Student: The target is a phage tail assembly protein from Actinomycetes: MATIDKAALLRPRCPEQDVDLPGVGTVRVRGLTRAEVLDIGRRANDGENTEASALALAMVDPKLTEDEVRQWTEVATFGELEALNHVINKLSGIAGRADKEAYKSLRGES

The starting binder is: GEEERKEILEALAEINEKVVAAKFEEYEEEKKSNDPEEVGKRVVEEAAAEAVFLVFEKLSQLAGHLPEEEREELQQEGKKNQRELIEEVFFNN

Here is the predicted structure of the unmutated complex.
């Protein structure tokens, strides 16, 4: 069983996924790195509105600036934003682990 | 309405509980081989950051019809509740 080399370990490898937005088309997003998640979290806890920053980081195609994301969110439905946030969280590994462990704890034998 | 606000806050509290519970399990495991103070600082920071992202998703799901000011208030209440929970779980044993 071979171990990976150092170059493979350090290569960027965030997963990507296409998301179909009804009435708009298909976009492609990626998960955020741990460093990106922590940076967004620190800024949010300092009182910044960080949702546009997080979406802009995650957009692979089309690539958008924060200002373009803010313009998009002015015309987007909440359903579009929910779909994107769900996929981004899943690709970032945020929702999966927390849901599984807490779900087992909360839903055990209630 | 007030009933809807209560349901949204309960959903946000459930998210906070899930995140904190998962991070507490990670803390308990990692402190076996690492400095508990350093592990605790890291997992608390991670819990706070992950909750921000899960709250983005949940508010988009549940609160799209609410005024932006009310959505911001709900987000801030969720952040306060998480801070209180983290203190209870990690600092009060």
């Amino acid at each position: 069983m071979a171990t990976i080399d150092k170059a493979a370990l350090l290569r960027p490898r965030c997963p990507e996924q296409d998301v179909d937005l009804p009435g708009v088309g298909t976009v492609r997003v990626r998960g955020l790195t741990r460093a990106e998640v922590l940076d967004i979290g620190r800024r949010a806890n300092d009182g910044e509105n960080t949702e546009a920053s997080a979406l802009a980081l995650a957009m692979v195609d089309p690539k958008l600036t924060e200002d373009e994301v803010r313009q998009w969110t002015e015309v987007a439905t909440f359903g579009e934003l929910e779909a994107l946030n769900h996929v981004i969280n899943k690709l970032s590994g945020i929702a999966g682990r927390a849901d599984k462990e807490a779900y087992k704890s909360l839903r055990g034998e209630s | 309405g007030e009933e809807e606000r209560k349901e949204i806050l309960e959903a946000l509290a459930e998210i906070n509980e899930k995140v904190v519970a998962a991070k507490f399990e990670e803390y308990e495991e990692e402190k076996k081989s690492n400095d508990p103070e350093e592990v605790g600082k890291r997992v608390v920071e991670e819990a706070a950051a992950e909750a921000v992202f899960l709250v983005f998703e949940k508010l988009s799901q549940l609160a799209g019809h609410l005024p932006e000011e009310e959505r911001e208030e709900l987000q801030q209440e969720g952040k306060k509740n998480q801070r209180e929970l983290i203190e209870e779980v990690f600092f009060n044993n």

Tutor: All structures and effects on binding here are computed estimates, untested by experiment.

Student: Binder E72, in helix 3, has no steady target contact. Describe the change in predicted affinity from E72→H.

Tutor: Predicted affinity rises sharply, making this mutant the incumbent. H72 hydrogen-bonds to the backbone of target G47 and rests against E48 and N49. A neutral ring probably suits this acidic loop better than a carboxylate.

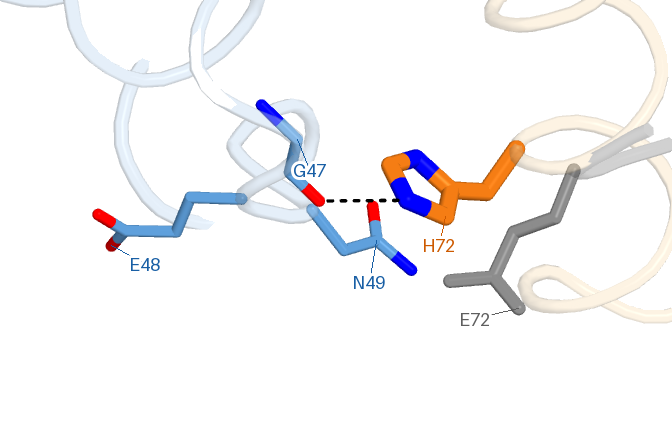
E72→H, with the old side chain gray, the new one orange, and target G47, E48 and N49 blue. Here and below, any dashes link polar atoms that lie close in one sampled model; the text goes by what most predictions agree on, which may be fewer bonds.

Student: In helix 2, F56 touches target T50, E51 and N85, while E57 hydrogen-bonds to target H86 and N89. Do F56→V and E57→V leave the target bound more firmly?

Tutor: No, far less firmly in the prediction, with no reliable placement. Two short valines probably cannot replace the ring's packing and the hydrogen bonds.

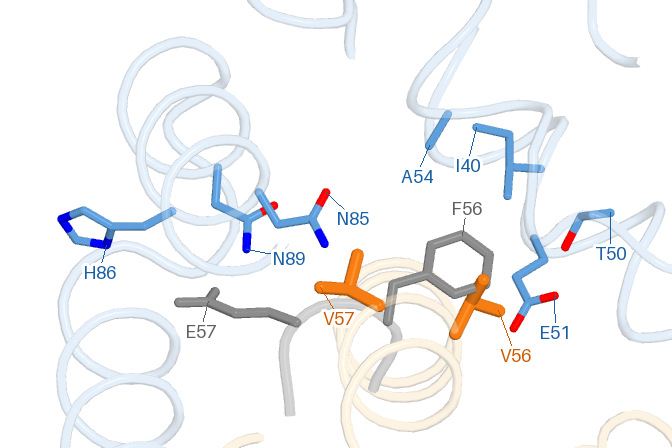
F56→V and E57→V near target T50, E51, H86 and N89.

Student: In helix 1, K18 touches target Y103 and F24 has no steady partner. How do K18→E and F24→K change affinity?

Tutor: They probably leave it unchanged. Neither new residue holds a target contact, suggesting the one with Y103 is dispensable.

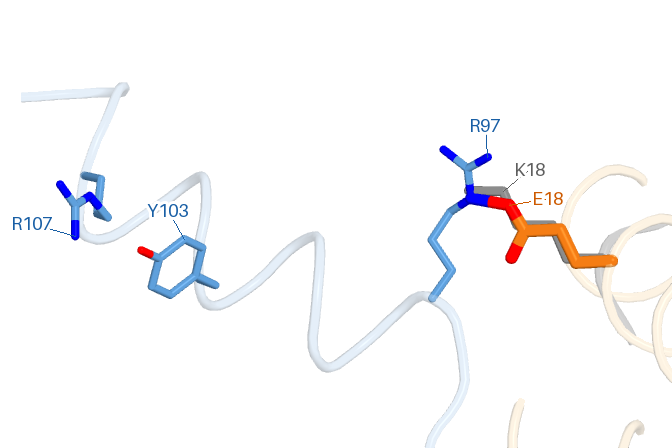
K18→E near target R97, Y103 and R107.

Student: E25, in helix 1, lacks steady contact; E45, in helix 2, touches target L38 and salt-bridges to target R42. Are E25→F and E45→L likely to hurt?

Tutor: Yes, they likely hurt badly, and no convincing complex emerges. Losing the salt bridge may matter, but neither swap is isolated.

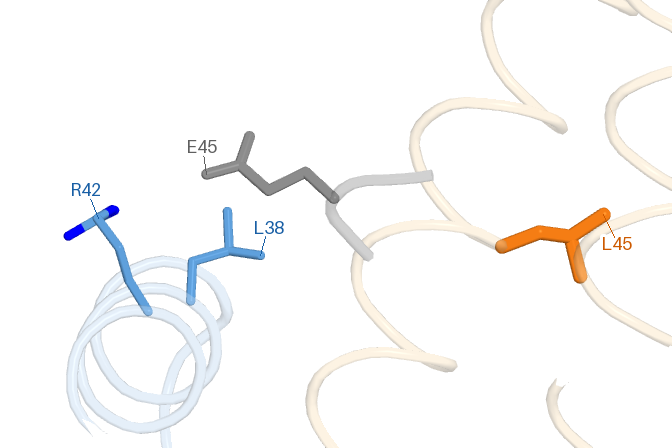
E45→L, overlaid on the earlier pose, near target L38 and R42.

Student: Estimate whether F56→L, replacing the ring against target T50 and E51, improves, impairs or maintains binding.

Tutor: It likely maintains it. Leucine keeps only target E51, and a few contacts elsewhere lapse, but a sizeable hydrophobic side chain seems sufficient.

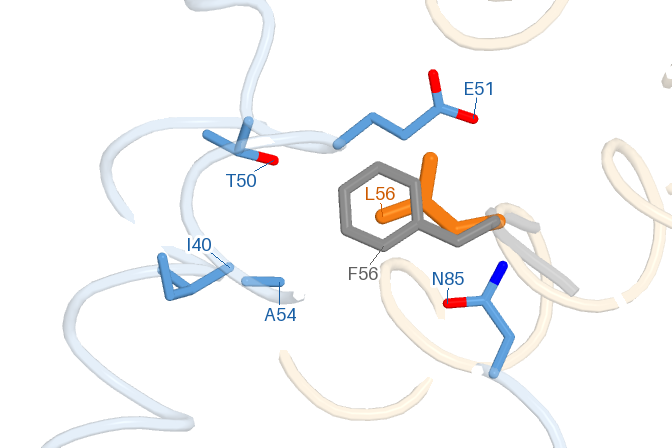
F56→L near target I40, T50 and E51.

Student: A22, in helix 1, has no lasting contact. Is A22→V expected to enhance or reduce affinity?

Tutor: It is expected to do neither. Valine reaches target A98, probably too peripheral a contact to matter.

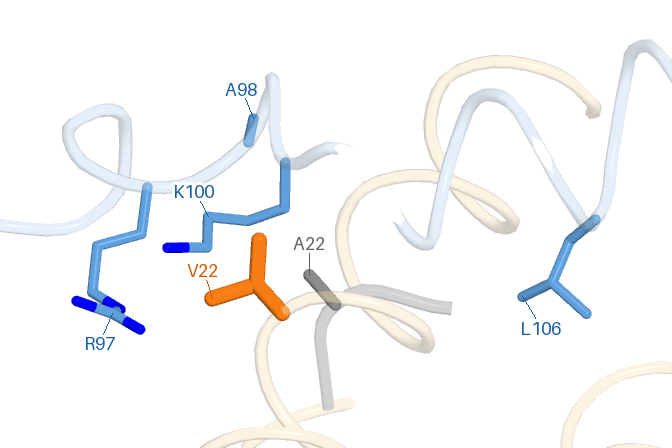
A22→V near target R97 and A98.

Student: E45 meets target L38 and R42, while A49, a turn along, sits against target V37 and L38. Describe the predicted effect of E45→A with A49→G.

Tutor: Predicted affinity falls. A45 only grazes target L38, G49 skims target V37 and G41, and the salt bridge disappears. Thinner packing may contribute, as may glycine's tendency to loosen helices.

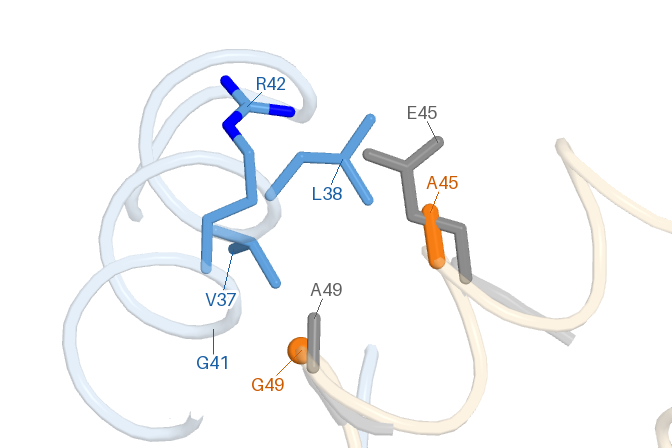
E45→A and A49→G near target V37, L38, G41 and R42.

Student: In helix 3, H72 meets the target's G47 loop and K79 hydrogen-bonds to target N45's backbone. Do H72→Y and K79→T give a firmer hold?

Tutor: No, the modelled hold is weaker. Tyrosine keeps the loop contacts, but threonine scarcely reaches target N45, and some helix 2 contacts vanish. Either swap could be responsible.

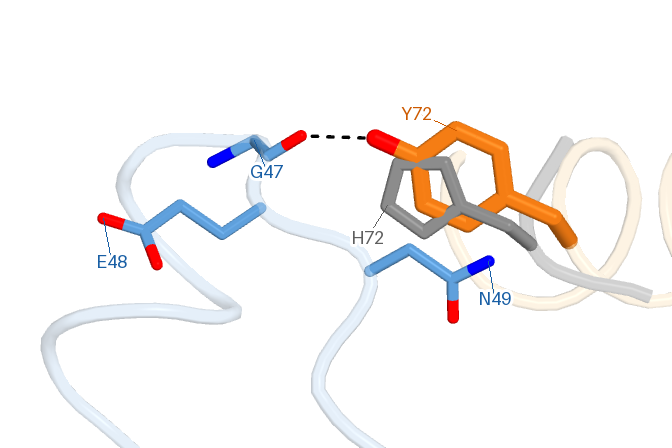
H72→Y near target G47, E48 and N49.

Student: E57 bonds to target H86 and N89, and loop residue H65 touches target F78. How do E57→K and H65→V change affinity?

Tutor: They probably lower it greatly, leaving no dependable pose. Lysine cannot accept hydrogen bonds as glutamate does, though the loop swap may also cost something.

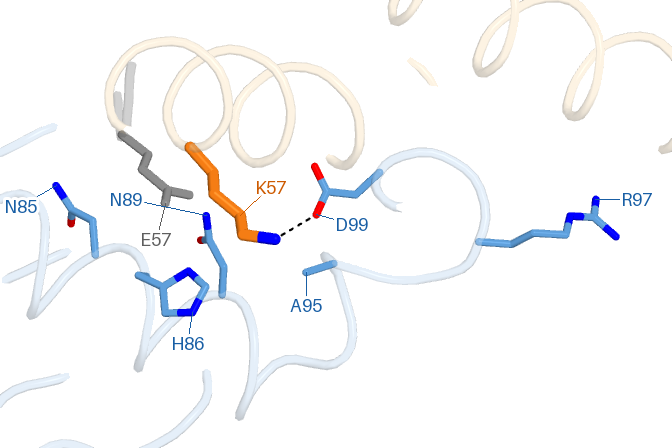
E57→K near target N85, H86 and N89.

Student: Along helix 2, A49 touches target V37 and L38, V52 target G41 and A44, and S60 target L81, E82 and N85. Are A49→L, V52→L and S60→K likely to hurt?

Tutor: Yes, likely severely. The binder finds no clear seat, perhaps because larger side chains crowd this close-fitting face.

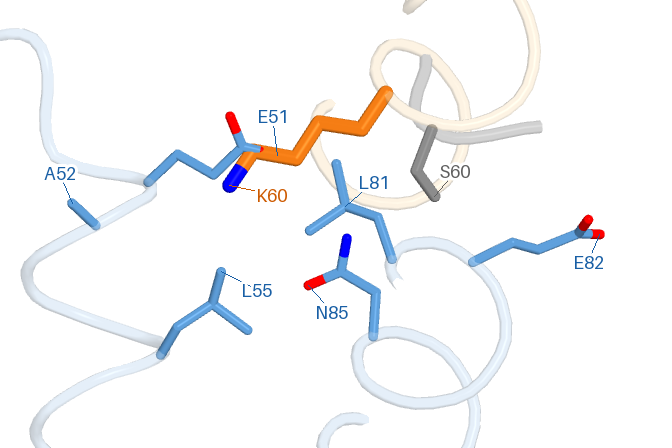
S60→K, overlaid on the earlier pose, near target L81, E82 and N85.

Student: E50, in helix 2, touches target I94; in helix 3, E68 and R71 salt-bridge to target R70 and E51, respectively. Estimate the effect of E50→D, E68→D and R71→E.

Tutor: They likely impair binding greatly, and placement becomes uncertain. The shorter acids may lose reach, while E71 could repel target E51.

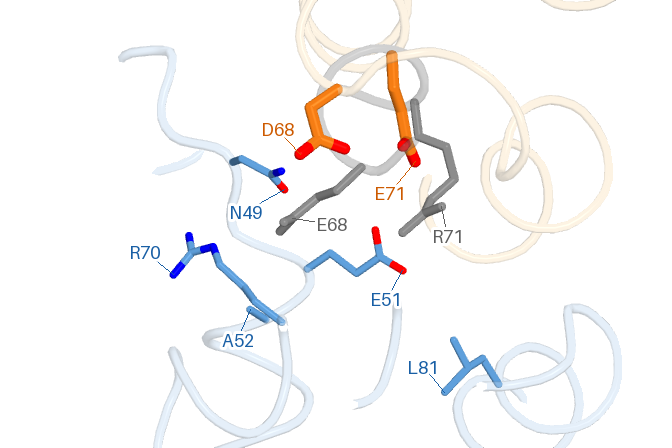
E68→D and R71→E near target N49, E51 and R70.

Student: E17, in helix 1, grazes target R107, A22 lacks a partner, and R71 pairs with target E51. Are E17→W, A22→L and R71→H expected to enhance or reduce affinity?

Tutor: They are expected to reduce it greatly. W17 meets target Y103, L106 and R107, L22 target A95, and H71 target F78. However, the binder shifts, losing the salt bridge and some helix 2 contacts, which probably outweighs the new packing.

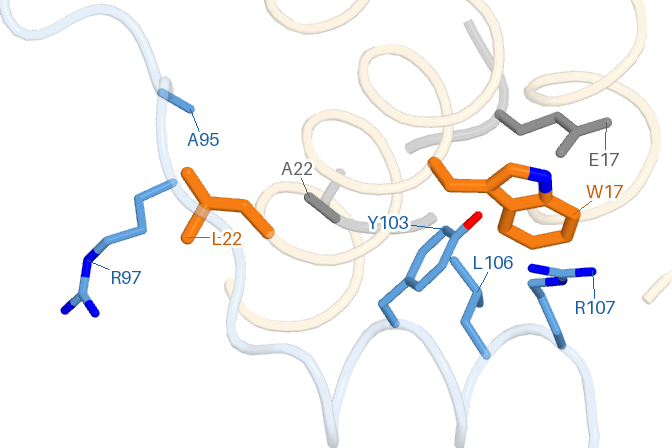
E17→W and A22→L near target A95, Y103, L106 and R107.

Student: A48, in helix 2, has a backbone hydrogen bond with target N45, and F56 lies against target T50 and E51. Describe the predicted effect of A48→K with F56→L.

Tutor: Predicted affinity rises, and this mutant becomes the incumbent. L56 touches target E51, while K48 has no steady partner. Since F56→L alone is neutral, lysine seems responsible, though its contacts don't explain why.

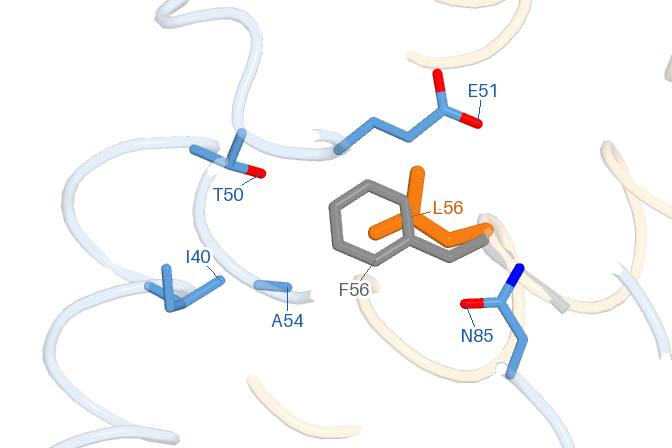
F56→L near target T50, E51 and N85.

Student: L56 touches target E51, while K79 now bonds to target A44's backbone and touches N45. Do L56→F and K79→L make the hold firmer?

Tutor: No, it is predicted to be about as firm. F56 regains target T50 and L79 rests on target A44, perhaps offsetting the lost hydrogen bond.

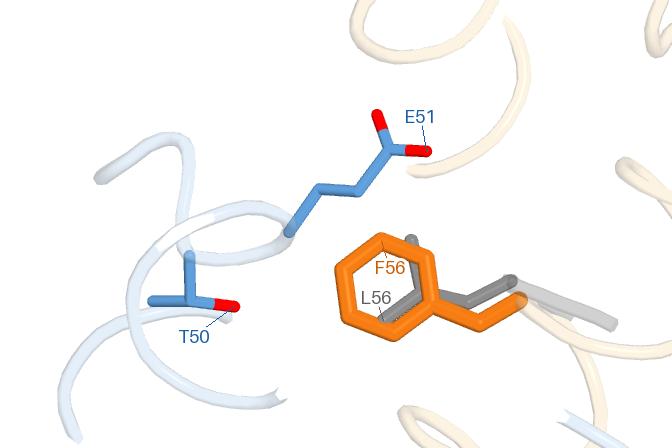
L56→F near target T50 and E51.

Student: A51, in helix 2, has no steady contact, and L56 meets target E51. How do A51→I and L56→F change affinity?

Tutor: They probably leave it unchanged. I51 gains no partner, and F56 adds target T50, apparently to little effect.

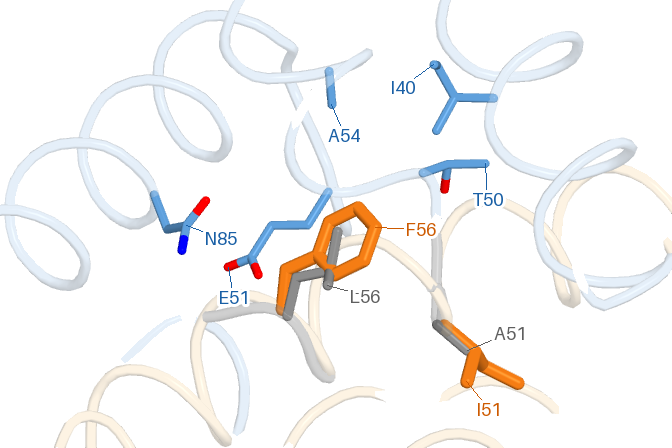
A51→I and L56→F near target I40, T50 and E51.

Student: Is K79→L alone, beside target A44 and N45, likely to hurt?

Tutor: No, the interaction probably stays the same. Leucine leans on target A44 and binder Q76 reaches target G47, possibly balancing lost polar contacts.

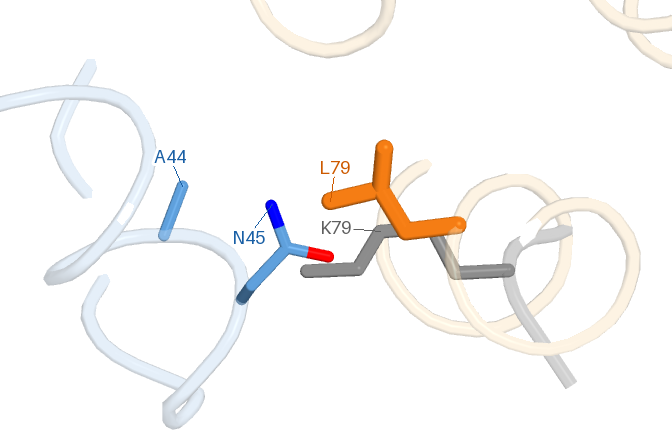
K79→L near target A44 and N45.

Student: E57 hydrogen-bonds to target H86 and N89. Estimate the effect of E57→D.

Tutor: It likely impairs binding. Aspartate still touches target N85 and H86 but makes neither hydrogen bond. With charge unchanged, reach appears to matter.

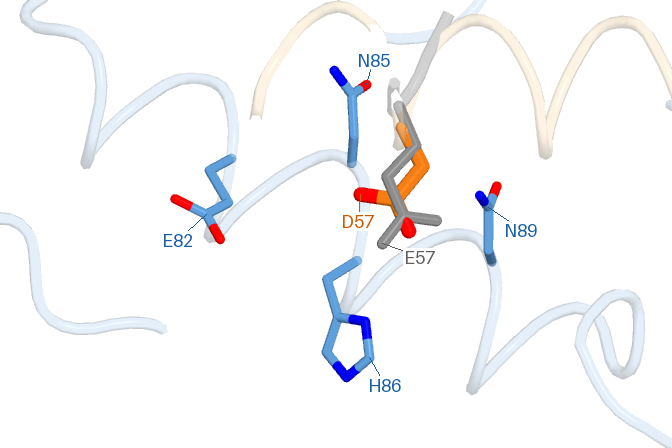
E57→D near target N85, H86 and N89.

Student: A49 nestles against target V37 and L38. Is A49→R expected to enhance or reduce affinity?

Tutor: It is expected to reduce it drastically, with no credible bound arrangement. A long, charged side chain probably cannot fit this tight hydrophobic spot.

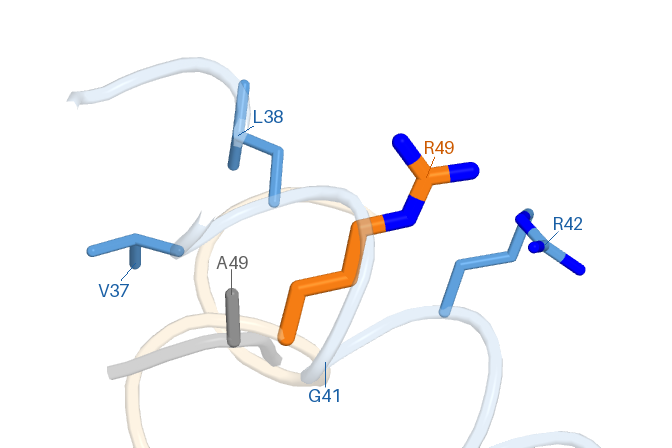
A49→R near target V37, L38, G41 and R42.

Student: V55, in helix 2, lacks steady contact, L56 touches target E51, and K79 meets target A44 and N45. Describe the predicted effect of V55→H, L56→F and K79→L.

Tutor: Predicted affinity rises, giving a new incumbent. F56 lies against target I40, T50 and E51, with a backbone hydrogen bond to N85, and L79 covers target A44 and N45. Those two swaps together are neutral without V55→H, so histidine seems to tip the balance. It has no steady target contact, so the reason is unclear.

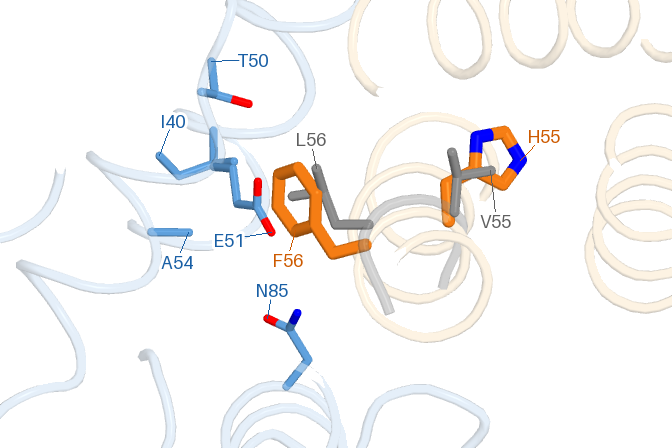
V55→H and L56→F near target I40, T50, E51 and N85.

Student: Which design is best overall?

Tutor: That mutant, predicted to bind far better than the start. It carries A48→K, V55→H, E72→H and K79→L, with F56 restored: GEEERKEILEALAEINEKVVAAKFEEYEEEKKSNDPEEVGKRVVEEAKAEAVFLHFEKLSQLAGHLPEEERHELQQEGLKNQRELIEEVFFNN

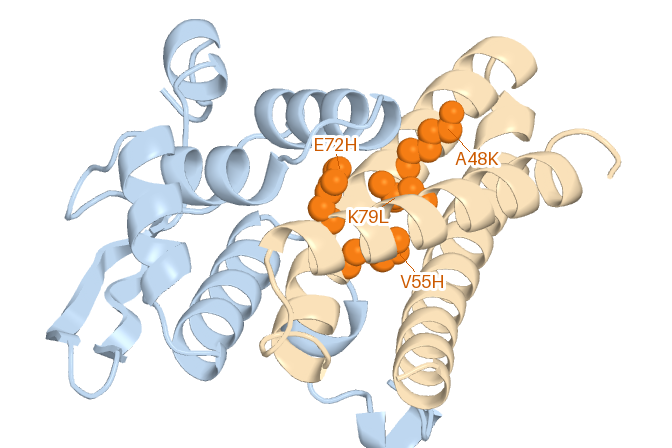
The final complex, with the target pale blue, the binder pale orange, and side chains differing from the start as orange spheres.

Student: What does this target want from a binder?

Tutor: The predictions favor a close-fitting helix 2. That means small A49 against target V37 and L38, phenylalanine or leucine at 56, and glutamate at 57 to reach target H86 and N89. Binder F53, never swapped, sits among target L32, V37, I40, A54 and I94. On helix 3, they favor histidine over glutamate at 72, beside the target's G47 loop, and accept lysine or leucine at 79. K48 and H55 appear helpful, perhaps indirectly.

They disfavor arginine at 49 and a shorter acid at 57. Less certainly, because those swaps come in groups, they disfavor enlarging V52 and S60 or replacing E45 and R71. Extra hydrophobic contacts from helix 1 bring no predicted gain.